# Substitutions in an antibody Fv against a bacterial antibiotic biosynthesis monooxygenase

Target, antibiotic biosynthesis monooxygenase: MYTLIARWTIKEDCAPQACTALRQLARAVRKNEPDTLLYLIHLPDPKGLSLPTQSPLVVTFFEVYRNKAAFLAHLNGKIFQAFVARHRDLFLTTTATGDDGKPVVSPFVLVDALRREAGYVRRAAATG

Starting Fv, numbered sequentially along each chain: VH: QVQLVQSGAEVKKPGSSVKVSCKASGGTSNKLNISWVRQAPGQGLEWMGGINTIFDVINYAQKFQGRVTITADESTSTAYMELSSLRSEDTAVYYCARARLDYLKIDYTLRVWGQGTLVTVSS VL: AIRMTQSPSSVSASVGDRVTITCRASQGDPDNTAWYQQKPGRAPKLLISTGFTRASGVPSRFSGGGSGRGFTLTISSLQLEDFATYYCQQWNPFGSTFGQGTKVEIK

Predicted starting complex, target first:
């Protein structure tokens, strides 16, 4: 299995549009990507425990793929790439100089690939 | 501007190995996205494989699987391609080429090319 | 592995002519494609990148397009400097394939 956590930050004043787009993304992944075994998109719970206090605009993706090949297929797939192309401006971005000298704008994303050292998933937590 | 400089031409005997280097300069990142492409005299381009150090991915074309090894050293911004068990039909110009560094997809669009390295395999 | 067919293998044309080169891939999306120009004794040069975008410095007479498994390079008005061999490329996250090449000869 290939497990990762990603964090994206929604731009100020873009939360309604971003949440709508994120729900559409999750539905499309569930429908079309059987090798994406788990795809959970979370915002901080405003009434939940937060130590330290998080920005309410940080989105956490918890993702599990059958293998690294399934992750790369999702990454380069039409669903995720269309989401990025259509919605990148709803999220914090960074600008870099491309190989041709032109600016390249991309979402600022924090990603950790994880190896499960221990733990379990109960059947009720794995189903919607 | 990114530039790619390859090691010099080599003459090899059948059955031996060759290792070609490709040094990237002028970039702002220590990450590499390098493909190796060869061209035999009078022939077309053949993608041999590539290395992407953003995603820790190495891919090889099926034709070369088992004979080619691609590695990278981020500290020197250098990629390497080693081809073993050389035959006369491996006589070709070997190019390295750099694709865009992208943290949200793997891209094999080859934007910057090295000058090429002629490898001649003869008895 | 992506199987690729590029046609024609060669074409003779006059300055000012419209030239179209076609590639068909066994799989994949035409959006993950590129086109290259190569002149004798030189390394290839990127013409058209992902999404049929012209590379920096490429004249507007070069354009890409496609649908389904087919994608094209069009030169709308051939110039003398366009004598070269042209290669298509398509990829997925696991690798890449080039077409066999099309030699464009100026009459």
């Amino acid at each position: 299995m290939y497990t990762l956590i990603a964090r994206w930050t929604i731009k100020e004043d873009c939360a309604p549009q971003a949440c709508t787009a994120l729900r559409q993304l999750a539905r499309a992944v569930r429908k079309n990507e059987p090798d994406t075994l788990l795809y959970l998109i979370h915002l901080p719970d405003p009434k939940g425990l937060s130590l330290p206090t998080q920005s309410p605009l940080v989105v956490t993706f918890f993702e599990v793929y059958r293998n690294k090949a399934a992750f790369l297929a999702h990454l380069n797939g039409k669903i995720f790439q269309a989401f990025v192309a259509r919605h990148r401006d709803l999220f914090l971005t960074t600008t870099a100089t491309g190989d041709d000298g032109k600016p390249v704008v991309s979402p600022f994303v924090l990603v950790d690939a994880l190896r499960r050292e221990a733990g379990y998933v109960r059947r009720a937590a794995a189903t919607g | 501007q990114v530039q790619l400089v390859q090691s010099g031409a080599e003459v090899k005997k059948p059955g031996s190995s060759v290792k070609v280097s490709c040094k990237a300069s002028g970039g702002t990142s220590n990450k590499l996205n390098i493909s190796w492409v060869r061209q035999a005299p009078g022939q077309g381009l053949e993608w041999m494989g590539g290395i992407n150090t953003i995603f820790d991915v190495i891919n090889y074309a099926q034709k070369f699987q088992g004979r080619v090894t691609i590695t990278a050293d981020e500290s020197t911004s250098t990629a390497y391609m080693e081809l073993s068990s050389l035959r006369s039909e491996d006589t070709a110009v070997y190019y390295c080429a750099r694709a865009r560094l992208d943290y949200l997809k793997i891209d094999y669009t080859l934007r910057v090319w090295g000058q090429g390295t002629l490898v001649t395999v003869s008895s | 592995a992506i199987r690729m067919t590029q046609s024609p293998s060669s074409v003779s044309a006059s300055v000012g002519d419209r030239v179209t080169i076609t590639c068909r891939a066994s799989q994949g999306d035409p959006d993950n494609t590129a086109w290259y120009q190569q002149k004798p004794g030189r390394a290839p040069k990127l013409l058209i990148s992902t999404g049929f975008t012209r590379a920096s410095g490429v004249p507007s007479r070069f354009s890409g397009g496609g649908s389904g498994r087919g994608f094209t390079l069009t030169i709308s008005s051939l110039q003398l400097e366009d004598f070269a061999t042209y290669y298509c490329q398509q990829w997925n996250p696991f690798g890449s394939t080039f077409g066999q090449g099309t030699k464009v000869e100026i009459k």

Every structure and outcome here is computed; none is measured.

## 1. VH R100Q/K105E

The VH R100Q/K105E mutant's predicted engagement with the target fades sharply. In the starting design, VH Arg100 grazes target Asp99 and Val104, and VH Lys105 rests against target Gln81. The mutant cannot be placed reliably. Removing positive charge near an acidic target loop may contribute.

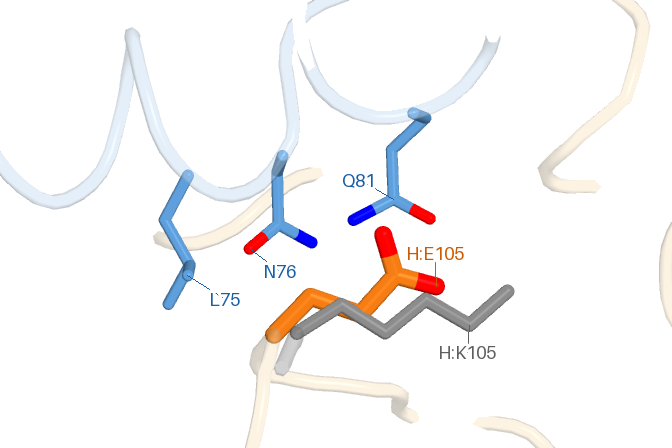
VH K105E overlaid on the earlier pose near target Leu75, Asn76 and Gln81, with the old side chain gray, the new orange and the target blue. These views use one predicted model apiece and draw its polar contacts as dashes; the text follows the consensus of the predictions, so the two can differ.

## 2. VH D56N/V57I, VL S56M

The predicted effect of VH D56N/V57I with VL S56M is neutral, so the working design stays. VH Asn56 keeps the backbone hydrogen bond to target Lys68, which needs no acidic side chain. VH Ile57 adds target Lys68 to its Leu72 contact, while VL Met56 leaves target Asp100 and only brushes Lys102. Extra CDR-H3 packing brings no net benefit.

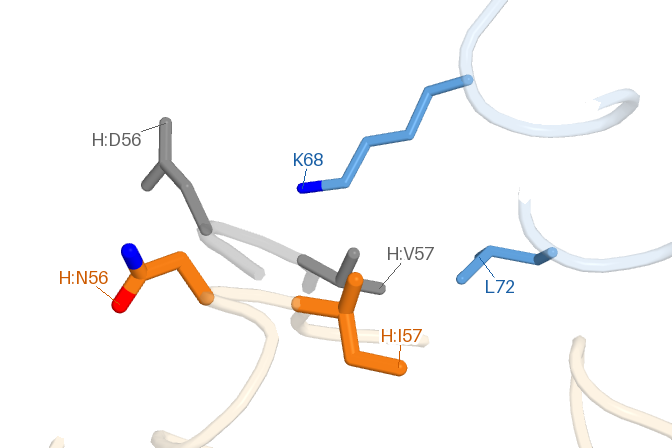
VH D56N/V57I beside target Lys68 and Leu72.

## 3. VH R100G, VL F94L

Mutant VH R100G with VL F94L behaves as a weaker binder in the model and is dropped. VL Phe94 lies against target Ala69 and Leu72, whereas the leucine finds no steady contact. VH Gly100 still skims target Asp99 but may loosen its own loop. Either substitution could be responsible.

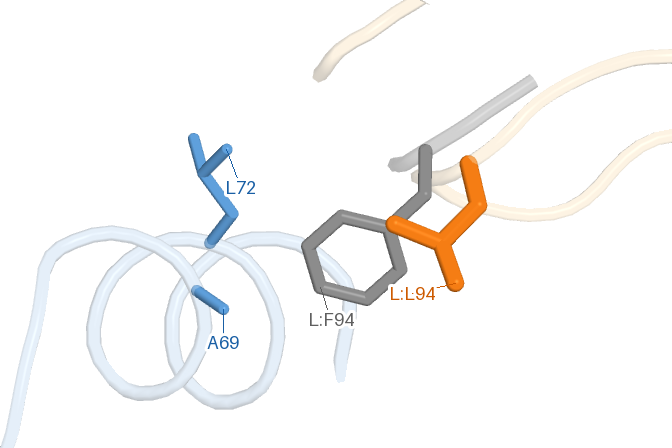
VL F94L beside target Ala69 and Leu72.

## 4. VH F55L/D56N/R111S

With VH F55L/D56N/R111S, engagement is expected to fade. Both backbone hydrogen bonds to target Lys68 survive, and VH position 111 remains marginal to target Asp99. VH Leu55 keeps target Leu75 but loses Phe71, suggesting that aromatic packing matters here. New CDR-H3 contacts with target Pro103 and Phe108 do not compensate.

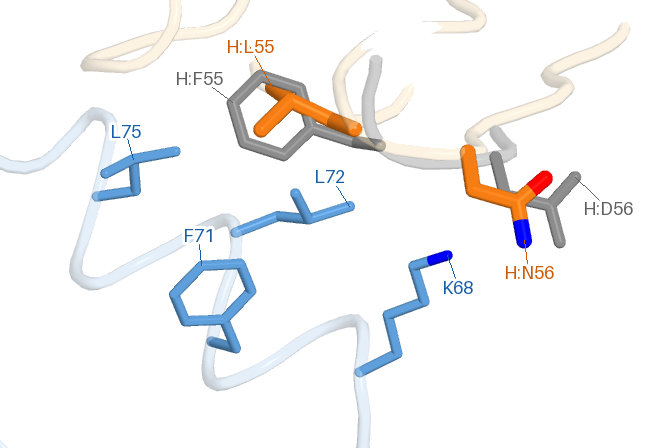
VH F55L/D56N near target Lys68, Phe71, Leu72 and Leu75.

## 5. VH R98K, VL D29S

The computed effect of VH R98K with VL D29S is a reduction in binding. VH Lys98 preserves the salt bridge to target Asp99, but neutral VL Ser29 loses the one to target Lys78. That loss or lysine's different geometry may outweigh new polar contacts with target Thr97 and Asp100.

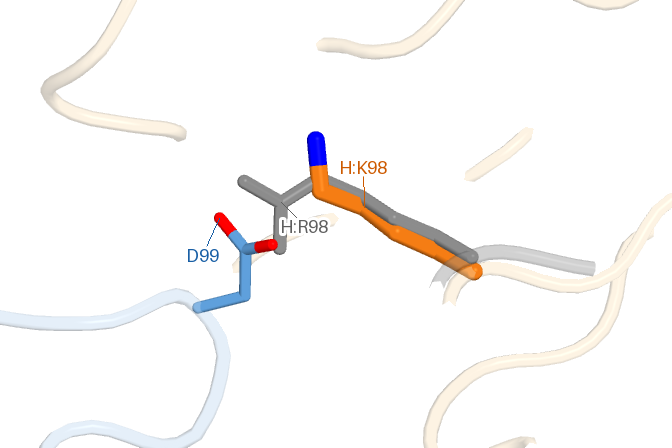
VH R98K beside target Asp99.

## 6. VL D29E/P93D

Mutant VL D29E/P93D is modelled as a severely compromised binder. VL Asp29 pairs with target Lys78 and VL Pro93 sits against target Leu72 and Asn76, but the mutant has no dependable pose. A carboxylate beside leucine is plausibly costly, as is losing proline's rigidity.

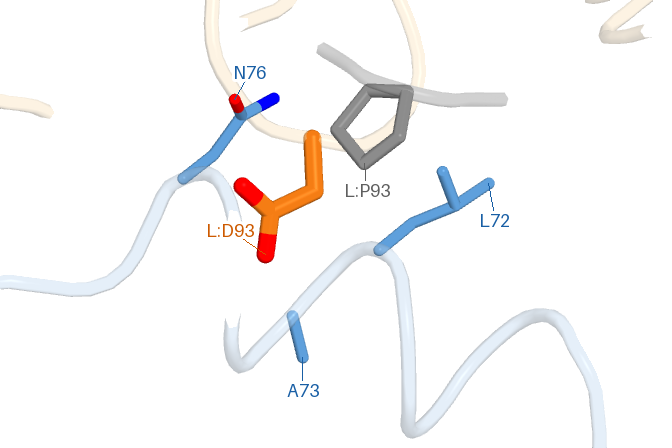
VL P93D near target Leu72, Ala73 and Asn76.

## 7. VH V57M/I106F

The VH V57M/I106F mutant's predicted engagement falls steeply. Both larger residues retain target Leu72 and add packing, VH Met57 on target Lys68 and VH Phe106 on target Asn76. However, VH Leu104 loses target Phe80 and Val84. The extra bulk may lever CDR-H3 away from that hydrophobic patch.

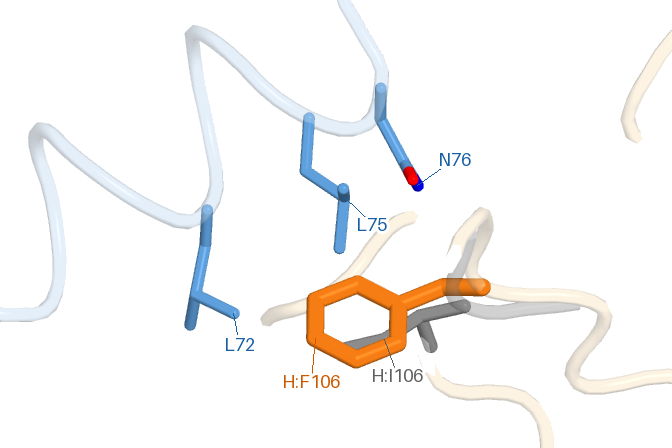
VH I106F near target Leu72, Leu75 and Asn76.

## 8. VH L104I, VL N92D/P93V

Judged against the working design, VH L104I with VL N92D/P93V reduces predicted binding. VH Leu104 nestles among target Trp8, Phe80, Val84 and Pro107; isoleucine meets target Ser106 and Phe108 instead. Branching nearer the backbone may fit this pocket poorly. VL Val93 keeps proline's partners, and VL position 92 stays out of contact.

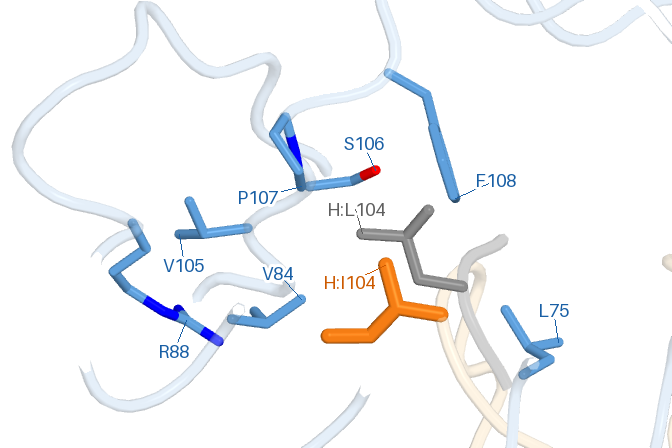
VH L104I near target Val84, Ser106, Pro107 and Phe108.

## 9. VH R98K/L104M, VL D29S

Mutant VH R98K/L104M with VL D29S is a weaker predicted binder. Flexible VH Met104 keeps leucine's pocket contacts and adds target Ser106 and Phe108. As in mutant 5, the bridge to target Asp99 persists and that to Lys78 disappears. Methionine seems to fit, but does not rescue the other two substitutions.

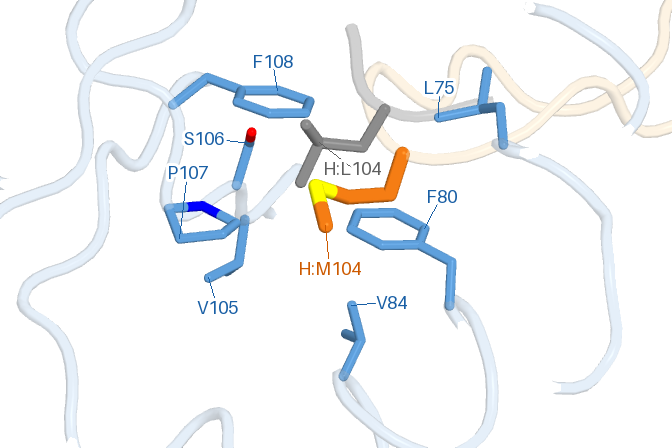
VH L104M among target Phe80, Val84, Pro107 and Phe108.

## 10. VH V57T/R100P/K105I

With VH V57T/R100P/K105I, modelled engagement weakens greatly. The original residues touch target Leu72, graze Asp99 and Val104, and lean on Gln81, respectively. No trustworthy pose emerges, so contacts cannot explain the result. Proline may distort CDR-H3, which also loses the same positive charges as in mutant 1.

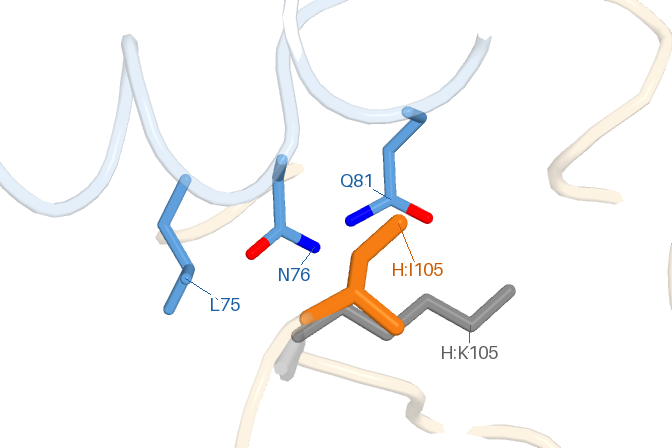
VH K105I overlaid on the earlier pose near target Leu75, Asn76 and Gln81.

## 11. VH L104V, VL D29A/S56R

The predicted effect of VH L104V with VL D29A/S56R is a large reduction in binding. Placement is uncertain, leaving only inference. Valine may be too short for the target's Trp8 pocket, and alanine cannot form a salt bridge with target Lys78. Whether VL Arg56 reaches serine's former partner, target Asp100, is unknown.

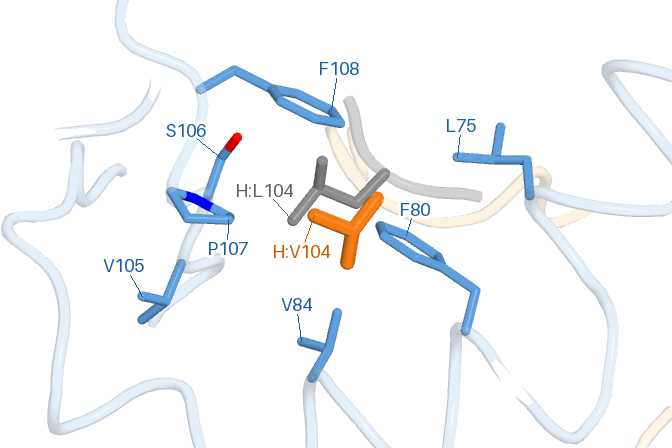
VH L104V near target Phe80, Val84 and Pro107.

## 12. VH F55R/L104N

Mutant VH F55R/L104N behaves as a much poorer binder in the model, and the start remains the working design. No convincing pose forms. VH Phe55 normally covers target Phe71 and Leu75, and VH Leu104 fills the pocket. Both greasy surfaces probably offer little to charged or polar replacements.

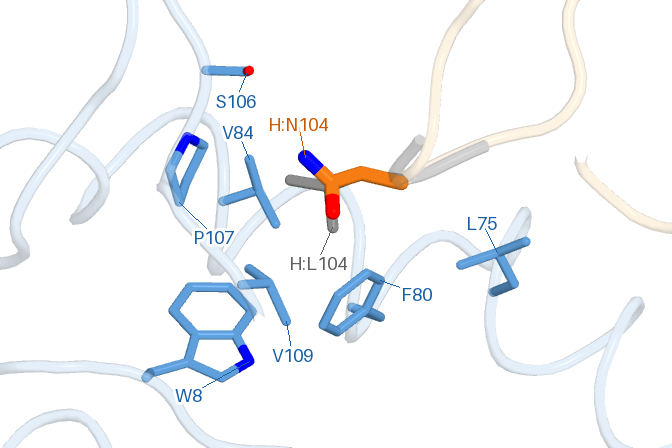
VH L104N overlaid on the earlier pose near target Trp8, Phe80, Val84 and Pro107.

## 13. VH S29F, VL G51A

With VH S29F and VL G51A, predicted engagement intensifies, and both substitutions enter the working design. VH Ser29 has no lasting contact, whereas phenylalanine reaches target Ala96, plausibly burying more nonpolar surface. VL position 51 has no steady partner before or after, though alanine might stiffen its loop. Their contributions are not separated.

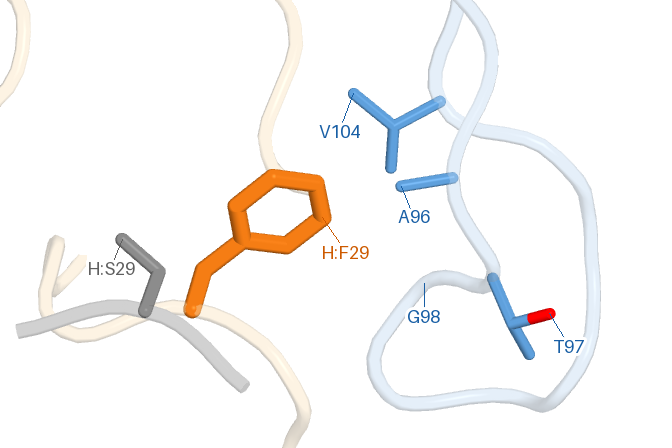
VH S29F near target Ala96, Thr97, Gly98 and Val104.

## 14. VH A99G, VL F94L

Against the new working design, VH A99G with VL F94L greatly reduces computed binding and is set aside. VL Leu94 keeps target Ala69 but loses Leu72, while VH position 99 only skims target Asp99 either way. These small changes hardly explain the drop; glycine may make CDR-H3 too mobile.

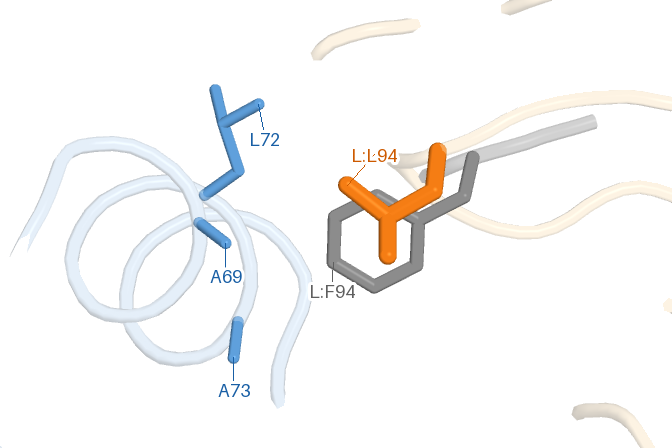
VL F94L near target Ala69, Leu72 and Ala73.

## 15. VH Y108N, VL D29E/F94L

Mutant VH Y108N with VL D29E/F94L is modelled as an improved binder and becomes the working design. VH position 108 makes no steady contact in either form. VL Asp29 has by now lost its salt bridge, and the longer glutamate just brushes target Lys78. VL Leu94 again keeps only target Ala69. The contacts do not explain the gain, but it cautions against blaming VL F94L alone for mutants 3 and 14.

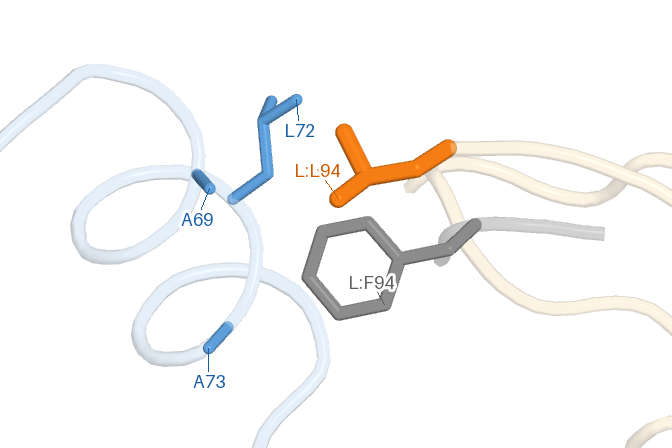
VL F94L with target Ala69, Leu72 and Ala73.

## 16. VH L101A/I106V, VL P93L

With VH L101A/I106V and VL P93L, engagement is expected to remain steady, and the substitutions are not kept. VH Ala101 gives up only a glancing contact with target Asp99. VH Val106 loses target Leu72 but keeps its backbone hydrogen bond to Asn76, while VL Leu93 retains only target Leu72. VH Phe55 replaces VH Val57 against that leucine, suggesting that packing there can be redistributed.

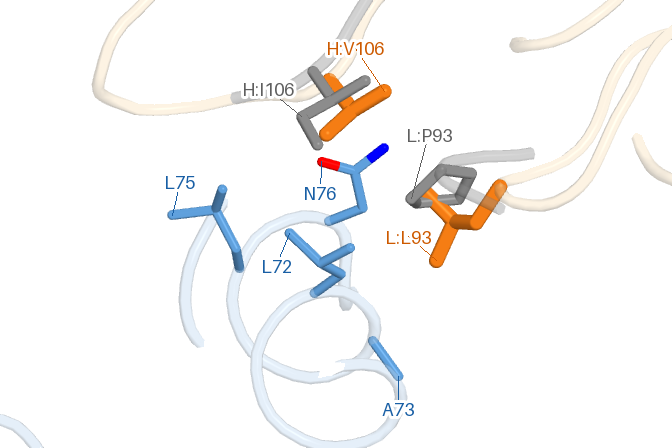
VL P93L and VH I106V near target Leu72, Leu75 and Asn76.

## 17. VH F55L/L104I, VL A51G

The predicted effect of VH F55L/L104I with VL A51G is a large reduction in binding, so the working design stands. The mutant has no reliable pose. Its VH substitutions may repeat the earlier losses at target Phe71 and the Trp8 pocket, although reverting the noncontacting VL Ala51 could also matter.

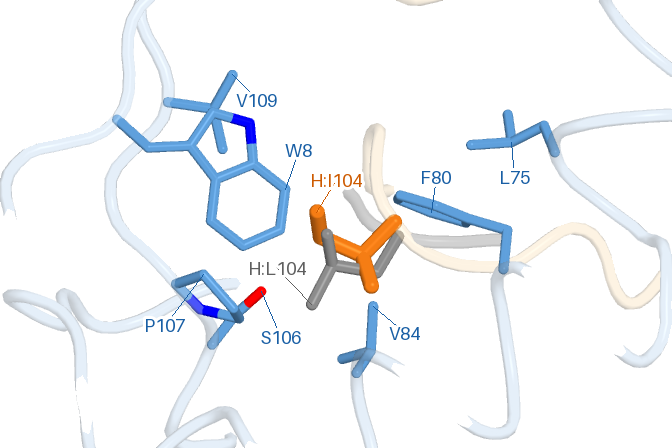
VH L104I near target Trp8, Phe80, Val84 and Pro107.

## The final design

The best design carries VH S29F/Y108N and VL D29E/G51A/F94L. It is predicted to bind far better than the start, with moderate confidence in its interface.

Final Fv: VH: QVQLVQSGAEVKKPGSSVKVSCKASGGTFNKLNISWVRQAPGQGLEWMGGINTIFDVINYAQKFQGRVTITADESTSTAYMELSSLRSEDTAVYYCARARLDYLKIDNTLRVWGQGTLVTVSS VL: AIRMTQSPSSVSASVGDRVTITCRASQGEPDNTAWYQQKPGRAPKLLISTAFTRASGVPSRFSGGGSGRGFTLTISSLQLEDFATYYCQQWNPLGSTFGQGTKVEIK

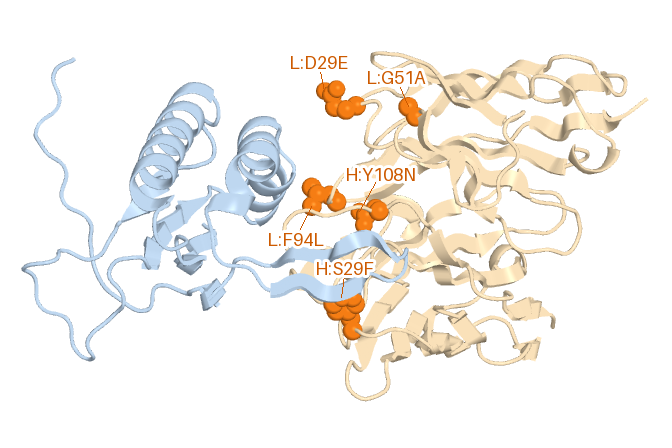
The final complex, with the target pale blue, the binder pale orange and side chains that differ from the start as orange spheres.

## What this target wants

The predictions favor hydrophobic anchors of specific shape: leucine at VH 104 among target Trp8, Phe80, Val84, Pro107 and Phe108, and an aromatic ring at VH 55 over target Phe71 and Leu75. In the final model, VH Phe29 extends this footprint to target Ala96, Gly98 and Val104, and VH Tyr103 covers target Val104, Ser106 and Phe108. Modest nonpolar residues at VH 57, VH 106 and VL 93 suit target Leu72, while binder backbone groups hydrogen bond to target Lys68, Asn76 and Gln81.

They also favor a basic CDR-H3, with VH Arg98 and Arg100 pairing with target Asp99 and Asp100, and VH Lys105 lying against target Gln81.

Because substitutions come in groups, the warnings are inferences: avoid polar or beta-branched residues at VH 104, losing the ring at VH 55, enlarging VH 57 and 106 together, an acid at VL 93, and glycine or proline around VH 99 and 100. Additional contacts alone do not ensure better predicted binding.